Q: What surface does the binder cover on this target, a PITH domain-containing protein from Agaricomycetes? The starting point is an 81-residue minibinder.

Target: MSTIHEGDKSLLEHLDIRQINCLNESEDHPLISILSSKSKNTGGSYLLSDADEQLLLNIPFNQTIKIRSLVIQSSNPAQAPKLVKIFINRPALGFEDVEDADESAAAQIIELTEEDTTNGNPLVLRFVRFQTVNSLHIFVSSNQGGEDETRIDAIDVLGVPIESV

Starting binder: RRFSLFGSEAERELWYRVQALYKRIRRALNRELRGTDEAREFRDEYVAAAEESRGDAERRIRLYERIVRDLAAAIEERRRQ

This is the structural model for those sequences.
Amino acid sequence: MSTIHEGDKSLLEHLDIRQINCLNESEDHPLISILSSKSKNTGGSYLLSDADEQLLLNIPFNQTIKIRSLVIQSSNPAQAPKLVKIFINRPALGFEDVEDADESAAAQIIELTEEDTTNGNPLVLRFVRFQTVNSLHIFVSSNQGGEDETRIDAIDVLGVPIESV
Amino acid sequence: RRFSLFGSEAERELWYRVQALYKRIRRALNRELRGTDEAREFRDEYVAAAEESRGDAERRIRLYERIVRDLAAAIEERRRQ
């Protein structure tokens, strides 16, 4: 059966586009190019790293959300993310904060497979750790093929919003 | 305002300066000086600078700017050889 829980939906409509940033993105292939529509990218745009294979995506939301699963998709298997560290609610997060982080600092550390990134399989998160998310931070430490650059074509964030009163 | 990644525009500006310097350091270490003894030595210096300047963006900027200048000099020296 599906790895997506009934009642989950894309939370991309809740992105705070004005604050999204990504460290080490290529000028010609920025993170905003795959998130600006507030829906999963199906176009030809993609995020590409610049100086090396690592990326740090800082993705804030306009309201608090509960995240159940994450989609990270790449159309180039060799350049697809492999080791990923996920953080939440971290203002001013930079590479120096995440490079040596382990499970005590990261909310979750995941080693993706080529299948995960090629098919866009939902990556089930440790739900208890993602109950009150205001910002999501994705550090890509390495890629599948050991390439100099990392490519991401689509991201989706699945779960439920927490209603504002 | 619901949630902000930075407490002020000044904080955001310092943060971007730190990350820009960090990117220049990584490019030098992972590309131009890849595999050299200099890269190993600069990597140790960079780690020490990051630890010394924890929580102090302005100090970190000063230390990283020095490392960037030294890296640039090292790269230039190798090109003359």

A: It covers several strands and neighbouring loops and helical turns, with nonpolar patches around Pro60, Ala92 and Phe95 and acidic residues including Asp50, Asp52, Glu96 and Glu99. All structures and binding effects here are computed, and none has been checked by experiment.

Q: What happens when binder Leu5 goes to Lys and Arg60 to Phe?

A: The modelled interface deteriorates sharply. Leu5, in the opening loop, packs against target Gln19 and Pro60 and makes backbone hydrogen bonds with Gln19 and Ala92; Lys reaches only Pro91. In helix 3, Phe60 still touches target Glu96 but cannot keep arginine's salt bridge. Either mutation could be responsible.

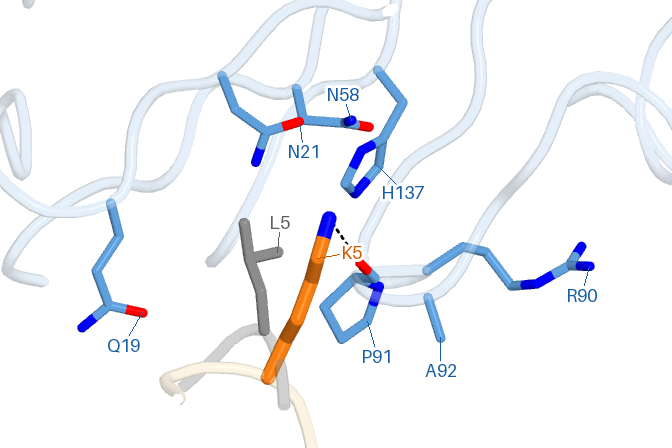
Leu5 to Lys near target Gln19, Pro91 and Ala92, with the old side chain gray, the new one orange and target residues blue. Each close-up shows one of several predicted models, with close polar atoms joined by dashes; some don't hold up in repeat predictions, and the text doesn't count them.

Q: What about Gln19 to Arg with Arg27 to Pro, in the binder's helix 1?

A: The predicted loss is large, and the mutant cannot be placed reliably. In the parent sequence, Gln19 hydrogen-bonds to target Glu96 and the Phe95 backbone, while Arg27 pairs with Asp50. Proline may also disrupt the helix, but the two effects cannot be separated.

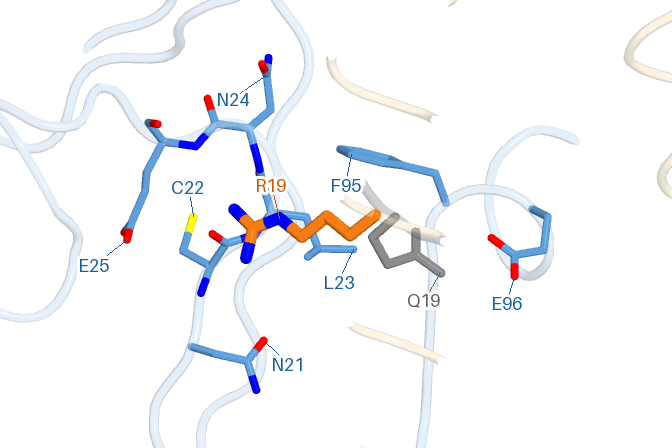
Gln19 to Arg, overlaid on the parent's pose, near target Leu23, Phe95 and Glu96.

Q: And binder Arg2 to Met with Glu11 to Val?

A: Predicted affinity falls steeply, again with no trustworthy binding position. Arg2 rests against target Asn62 and Glu11 only grazes Ala92, contacts too modest to explain the result.

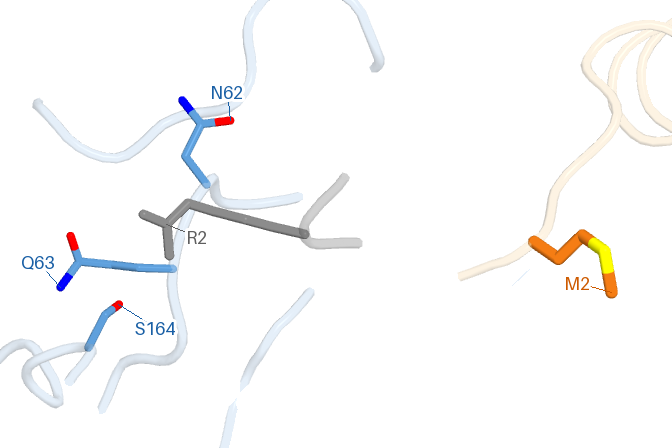
Arg2 to Met, overlaid on the parent's pose, near target Asn62 and Gln63.

Q: How does Phe6 to Tyr fare, in the binder's opening loop?

A: It is predicted to weaken binding. Phe6 packs against target Ala92, whereas Tyr hydrogen-bonds to Asn21 instead. The polar contact apparently fails to repay the lost packing.

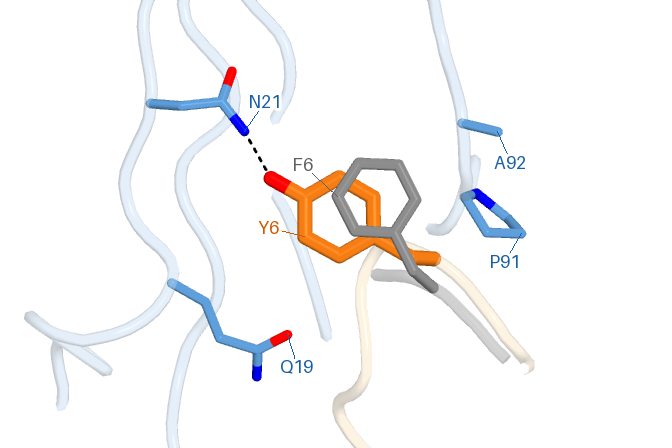
Phe6 to Tyr near target Asn21 and Ala92.

Q: What follows from Trp15 to His and Tyr16 to Phe, in helix 1?

A: The modelled interface improves, and this mutant becomes the parent sequence. Trp15 spans target Asn21, Leu23, Ala92 and Leu93, hydrogen-bonding to the backbone of the last two. The smaller His keeps the packing on Ala92 and Leu93, while Phe16 takes over Asn21 and Leu23, where Tyr only brushed Asn21. The rings may share this surface better, though neither earns the credit alone.

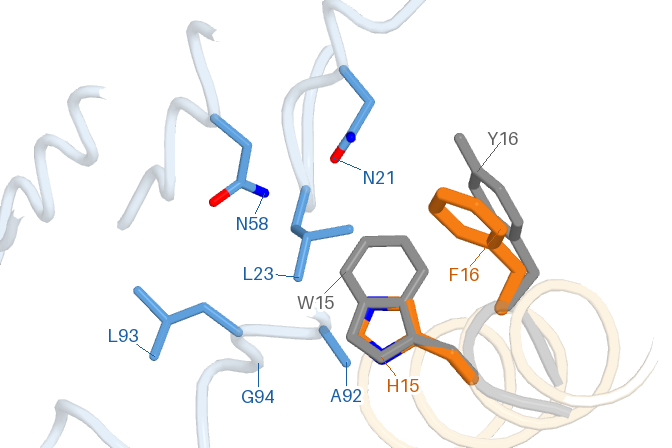
Trp15 to His and Tyr16 to Phe near target Asn21, Leu23, Ala92 and Leu93.

Q: What about binder Arg1 to Tyr with Leu5 to Trp?

A: Predicted affinity falls. Position 1 has little target contact either way. Trp5 touches more of the target, adding Asn58, Pro91, Ser135 and His137, and hydrogen-bonds to Gln19, but leucine's backbone bonds disappear. Its bulk may displace the loop, although Tyr1 could contribute.

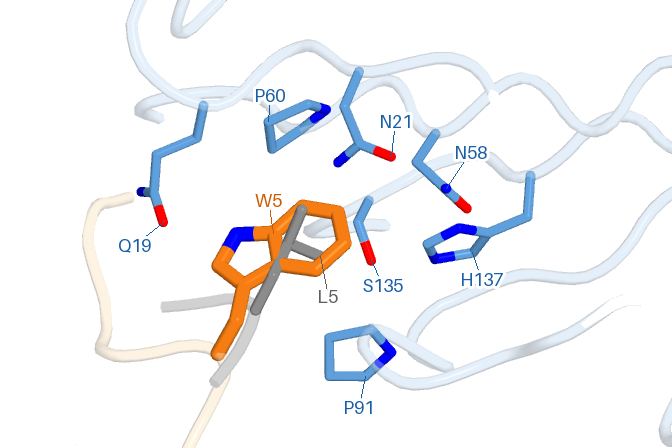
Leu5 to Trp near target Gln19, Asn58, Pro60 and His137.

Q: And Lys23 to Leu, in the binder's helix 1?

A: Predicted binding is essentially unchanged, so the parent sequence stays. Lys forms a salt bridge with target Asp50 and a hydrogen bond to the Glu25 backbone. Leu gives these up, keeps touching Asn24 and adds packing against Phe95, perhaps an even trade.

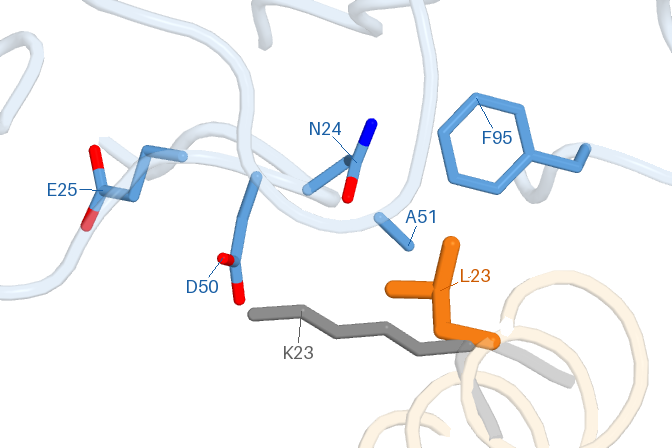
Lys23 to Leu near target Asn24, Asp50 and Phe95.

Q: How do binder Gly7 to Ala and Phe16 to Leu fare?

A: They bring a predicted loss. Neither residue at loop position 7 holds a target contact, and Leu16 loses the ring's packing against target Asn21 and Leu23. Shorter reach is a plausible cause, but replacing glycine could also strain the loop.

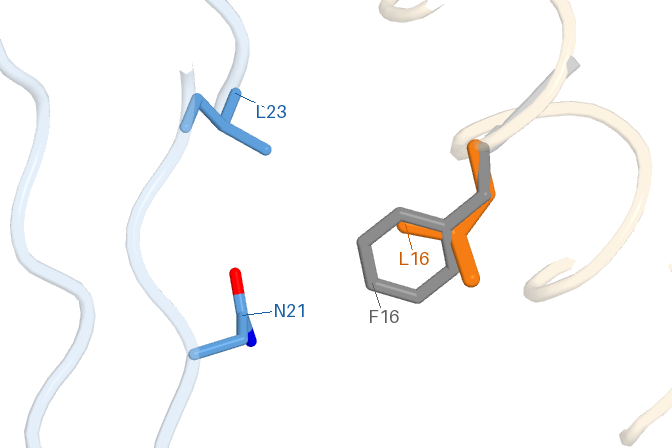
Phe16 to Leu near target Asn21 and Leu23.

Q: What does binder Leu5 to Asn do?

A: This mutation is predicted to weaken binding greatly. Asn touches target Pro60 and Pro91 but loses the backbone bonds with Gln19 and Ala92. Since it is about leucine's size, the result suggests that nonpolar character helps seat the loop.

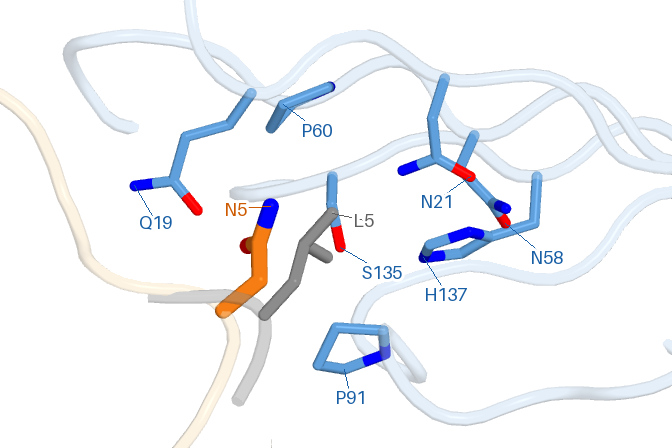
Leu5 to Asn near target Gln19, Pro60 and Pro91.

Q: And Arg26 to Asp, in helix 1?

A: Predicted affinity falls a long way. Binder Arg26 forms salt bridges with target Asp52 and Glu99 and a hydrogen bond with Gln54. Asp loses all three and sets a negative charge beside Asp52, which probably repels it.

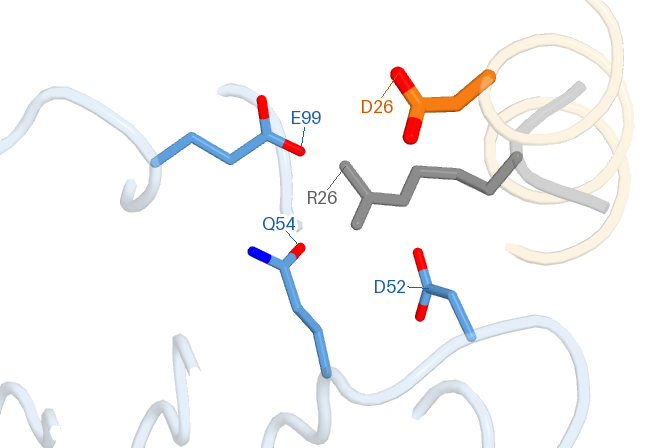
Arg26 to Asp near target Asp52, Gln54 and Glu99.

Q: What about binder Arg24 to Glu with Arg26 to Lys?

A: There is a predicted gain, and both mutations enter the parent sequence. Lys26 preserves arginine's salt bridges and hydrogen bond while adding packing against target Asp52 and Phe95. Its slimmer positive tip may fit better. Position 24 makes no lasting target contact, but an indirect contribution remains possible.

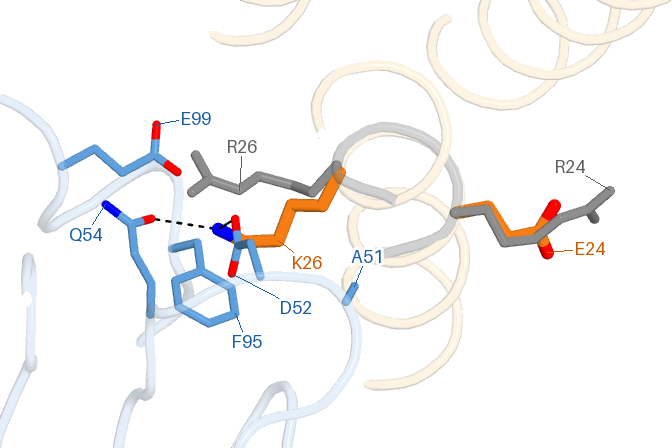
Arg24 to Glu and Arg26 to Lys, with target Asp52, Gln54, Phe95 and Glu99.

Q: How does Tyr46 to Asn fare, in the binder's helix 2?

A: The modelled interface deteriorates. Tyr only skims target Glu99, and the shorter Asn holds no target contact. Binder His15 also loses its packing on Leu93, so the effect may be indirect.

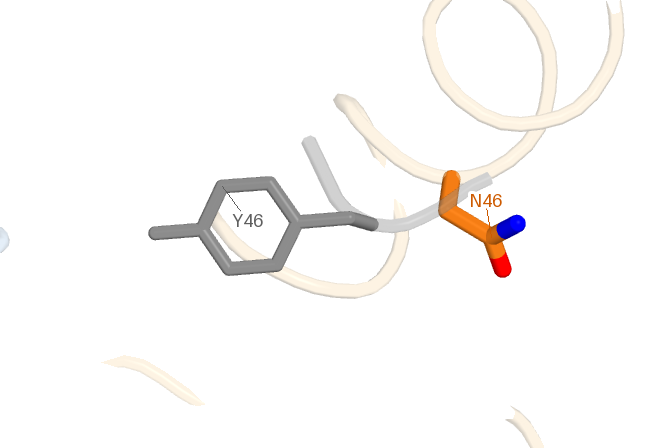
Tyr46 to Asn, with the parent overlaid on the mutant's pose and no target residue close enough to draw.

Q: And binder Leu5 to Ser with Lys23 to Leu?

A: A large predicted loss follows. Ser5 touches only target Pro91, losing leucine's packing and backbone bonds, while Leu23 again trades Asp50 for Phe95. Because Leu23 alone was neutral in the earlier parent sequence, serine is the likelier cause.

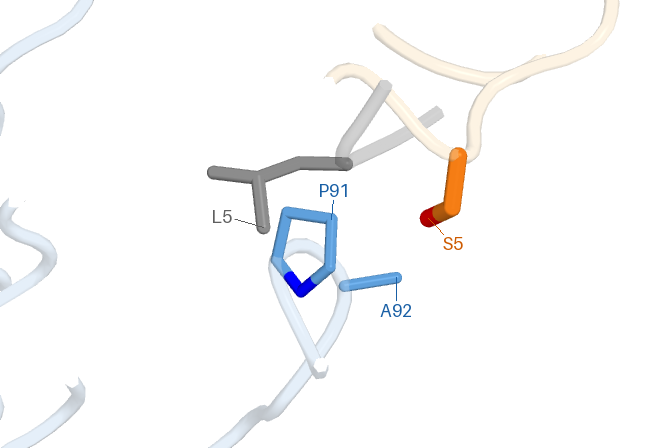
Leu5 to Ser near target Pro91 and Ala92, with the parent overlaid on the mutant's pose.

Q: What does Asn30 to Asp do, in helix 1?

A: Predicted affinity falls. Binder Asn30 packs against and hydrogen-bonds to target Asp52. Asp cannot donate that side-chain bond and loses contact, probably through charge repulsion. Binder Lys23 also loses its salt bridge with Asp50.

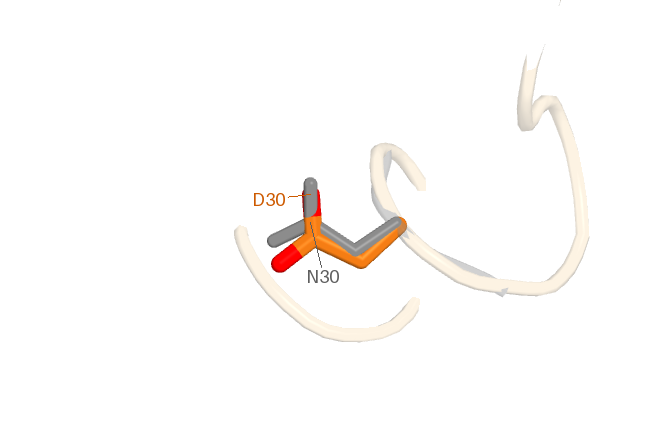
Asn30 to Asp, with the parent overlaid on the mutant's pose and no target residue close enough to draw.

Q: What about binder Tyr46 to Arg?

A: It is predicted to strengthen binding and is carried forward. Arg turns tyrosine's glancing contact with target Glu99 into a salt bridge, while binder Lys26 gives up its own bridge to Glu99, and Tyr22 gains packing on Glu96. Arginine's length and charge seem to suit a spot that Asn cannot reach.

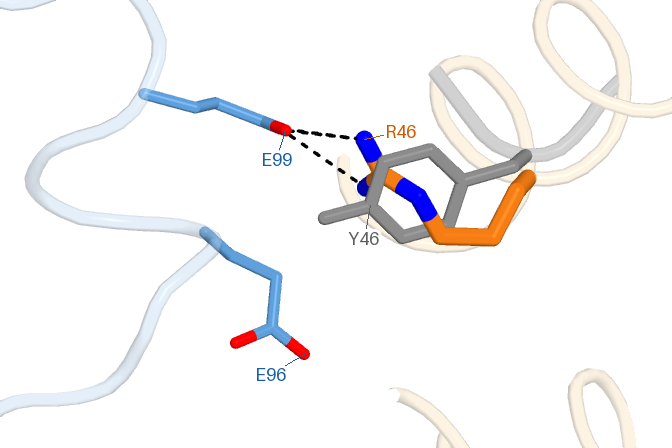
Tyr46 to Arg near target Glu96 and Glu99.

Q: Which design is best overall?

A: The one combining Trp15 to His, Tyr16 to Phe, Arg24 to Glu, Arg26 to Lys and Tyr46 to Arg. It has a confidently modelled interface and a large predicted gain over the start.

Final binder: RRFSLFGSEAERELHFRVQALYKEIKRALNRELRGTDEAREFRDERVAAAEESRGDAERRIRLYERIVRDLAAAIEERRRQ

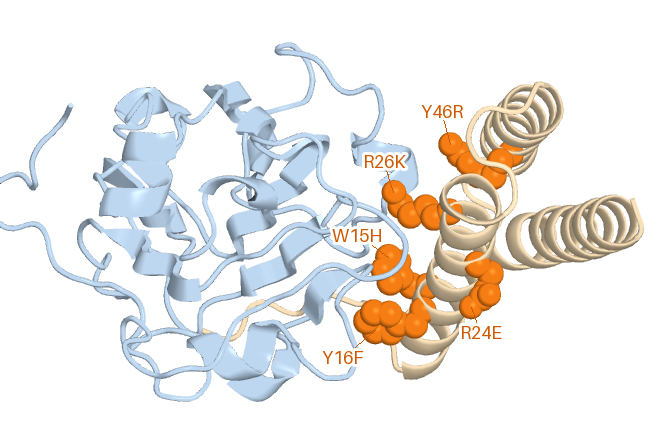
The final complex, with the target pale blue, the binder pale orange and the side chains that differ from the start as orange spheres.

Q: What does this target want from a binder?

A: The predictions favor nonpolar packing at one end of the site and positive charge at the other. In the binder's loop, they favor Leu5 against target Gln19 and Pro60, with its backbone bonds intact, and Phe6 against Ala92. Along helix 1, they favor His15 and Phe16 together over target Ala92, Leu93, Asn21 and Leu23.

Facing the acidic patch, they favor Lys26 and neutral Asn30 beside target Asp52, and Arg46 beside Glu99; position 23 accepts Lys or Leu. Binder Gln19, Tyr22, Arg27 and Arg60 keep their polar contacts in the final model, though their individual importance is untested. The predictions argue against polar or oversized residues at binder position 5, Tyr at 6, Asn at 46 and negative charge at 26 or 30.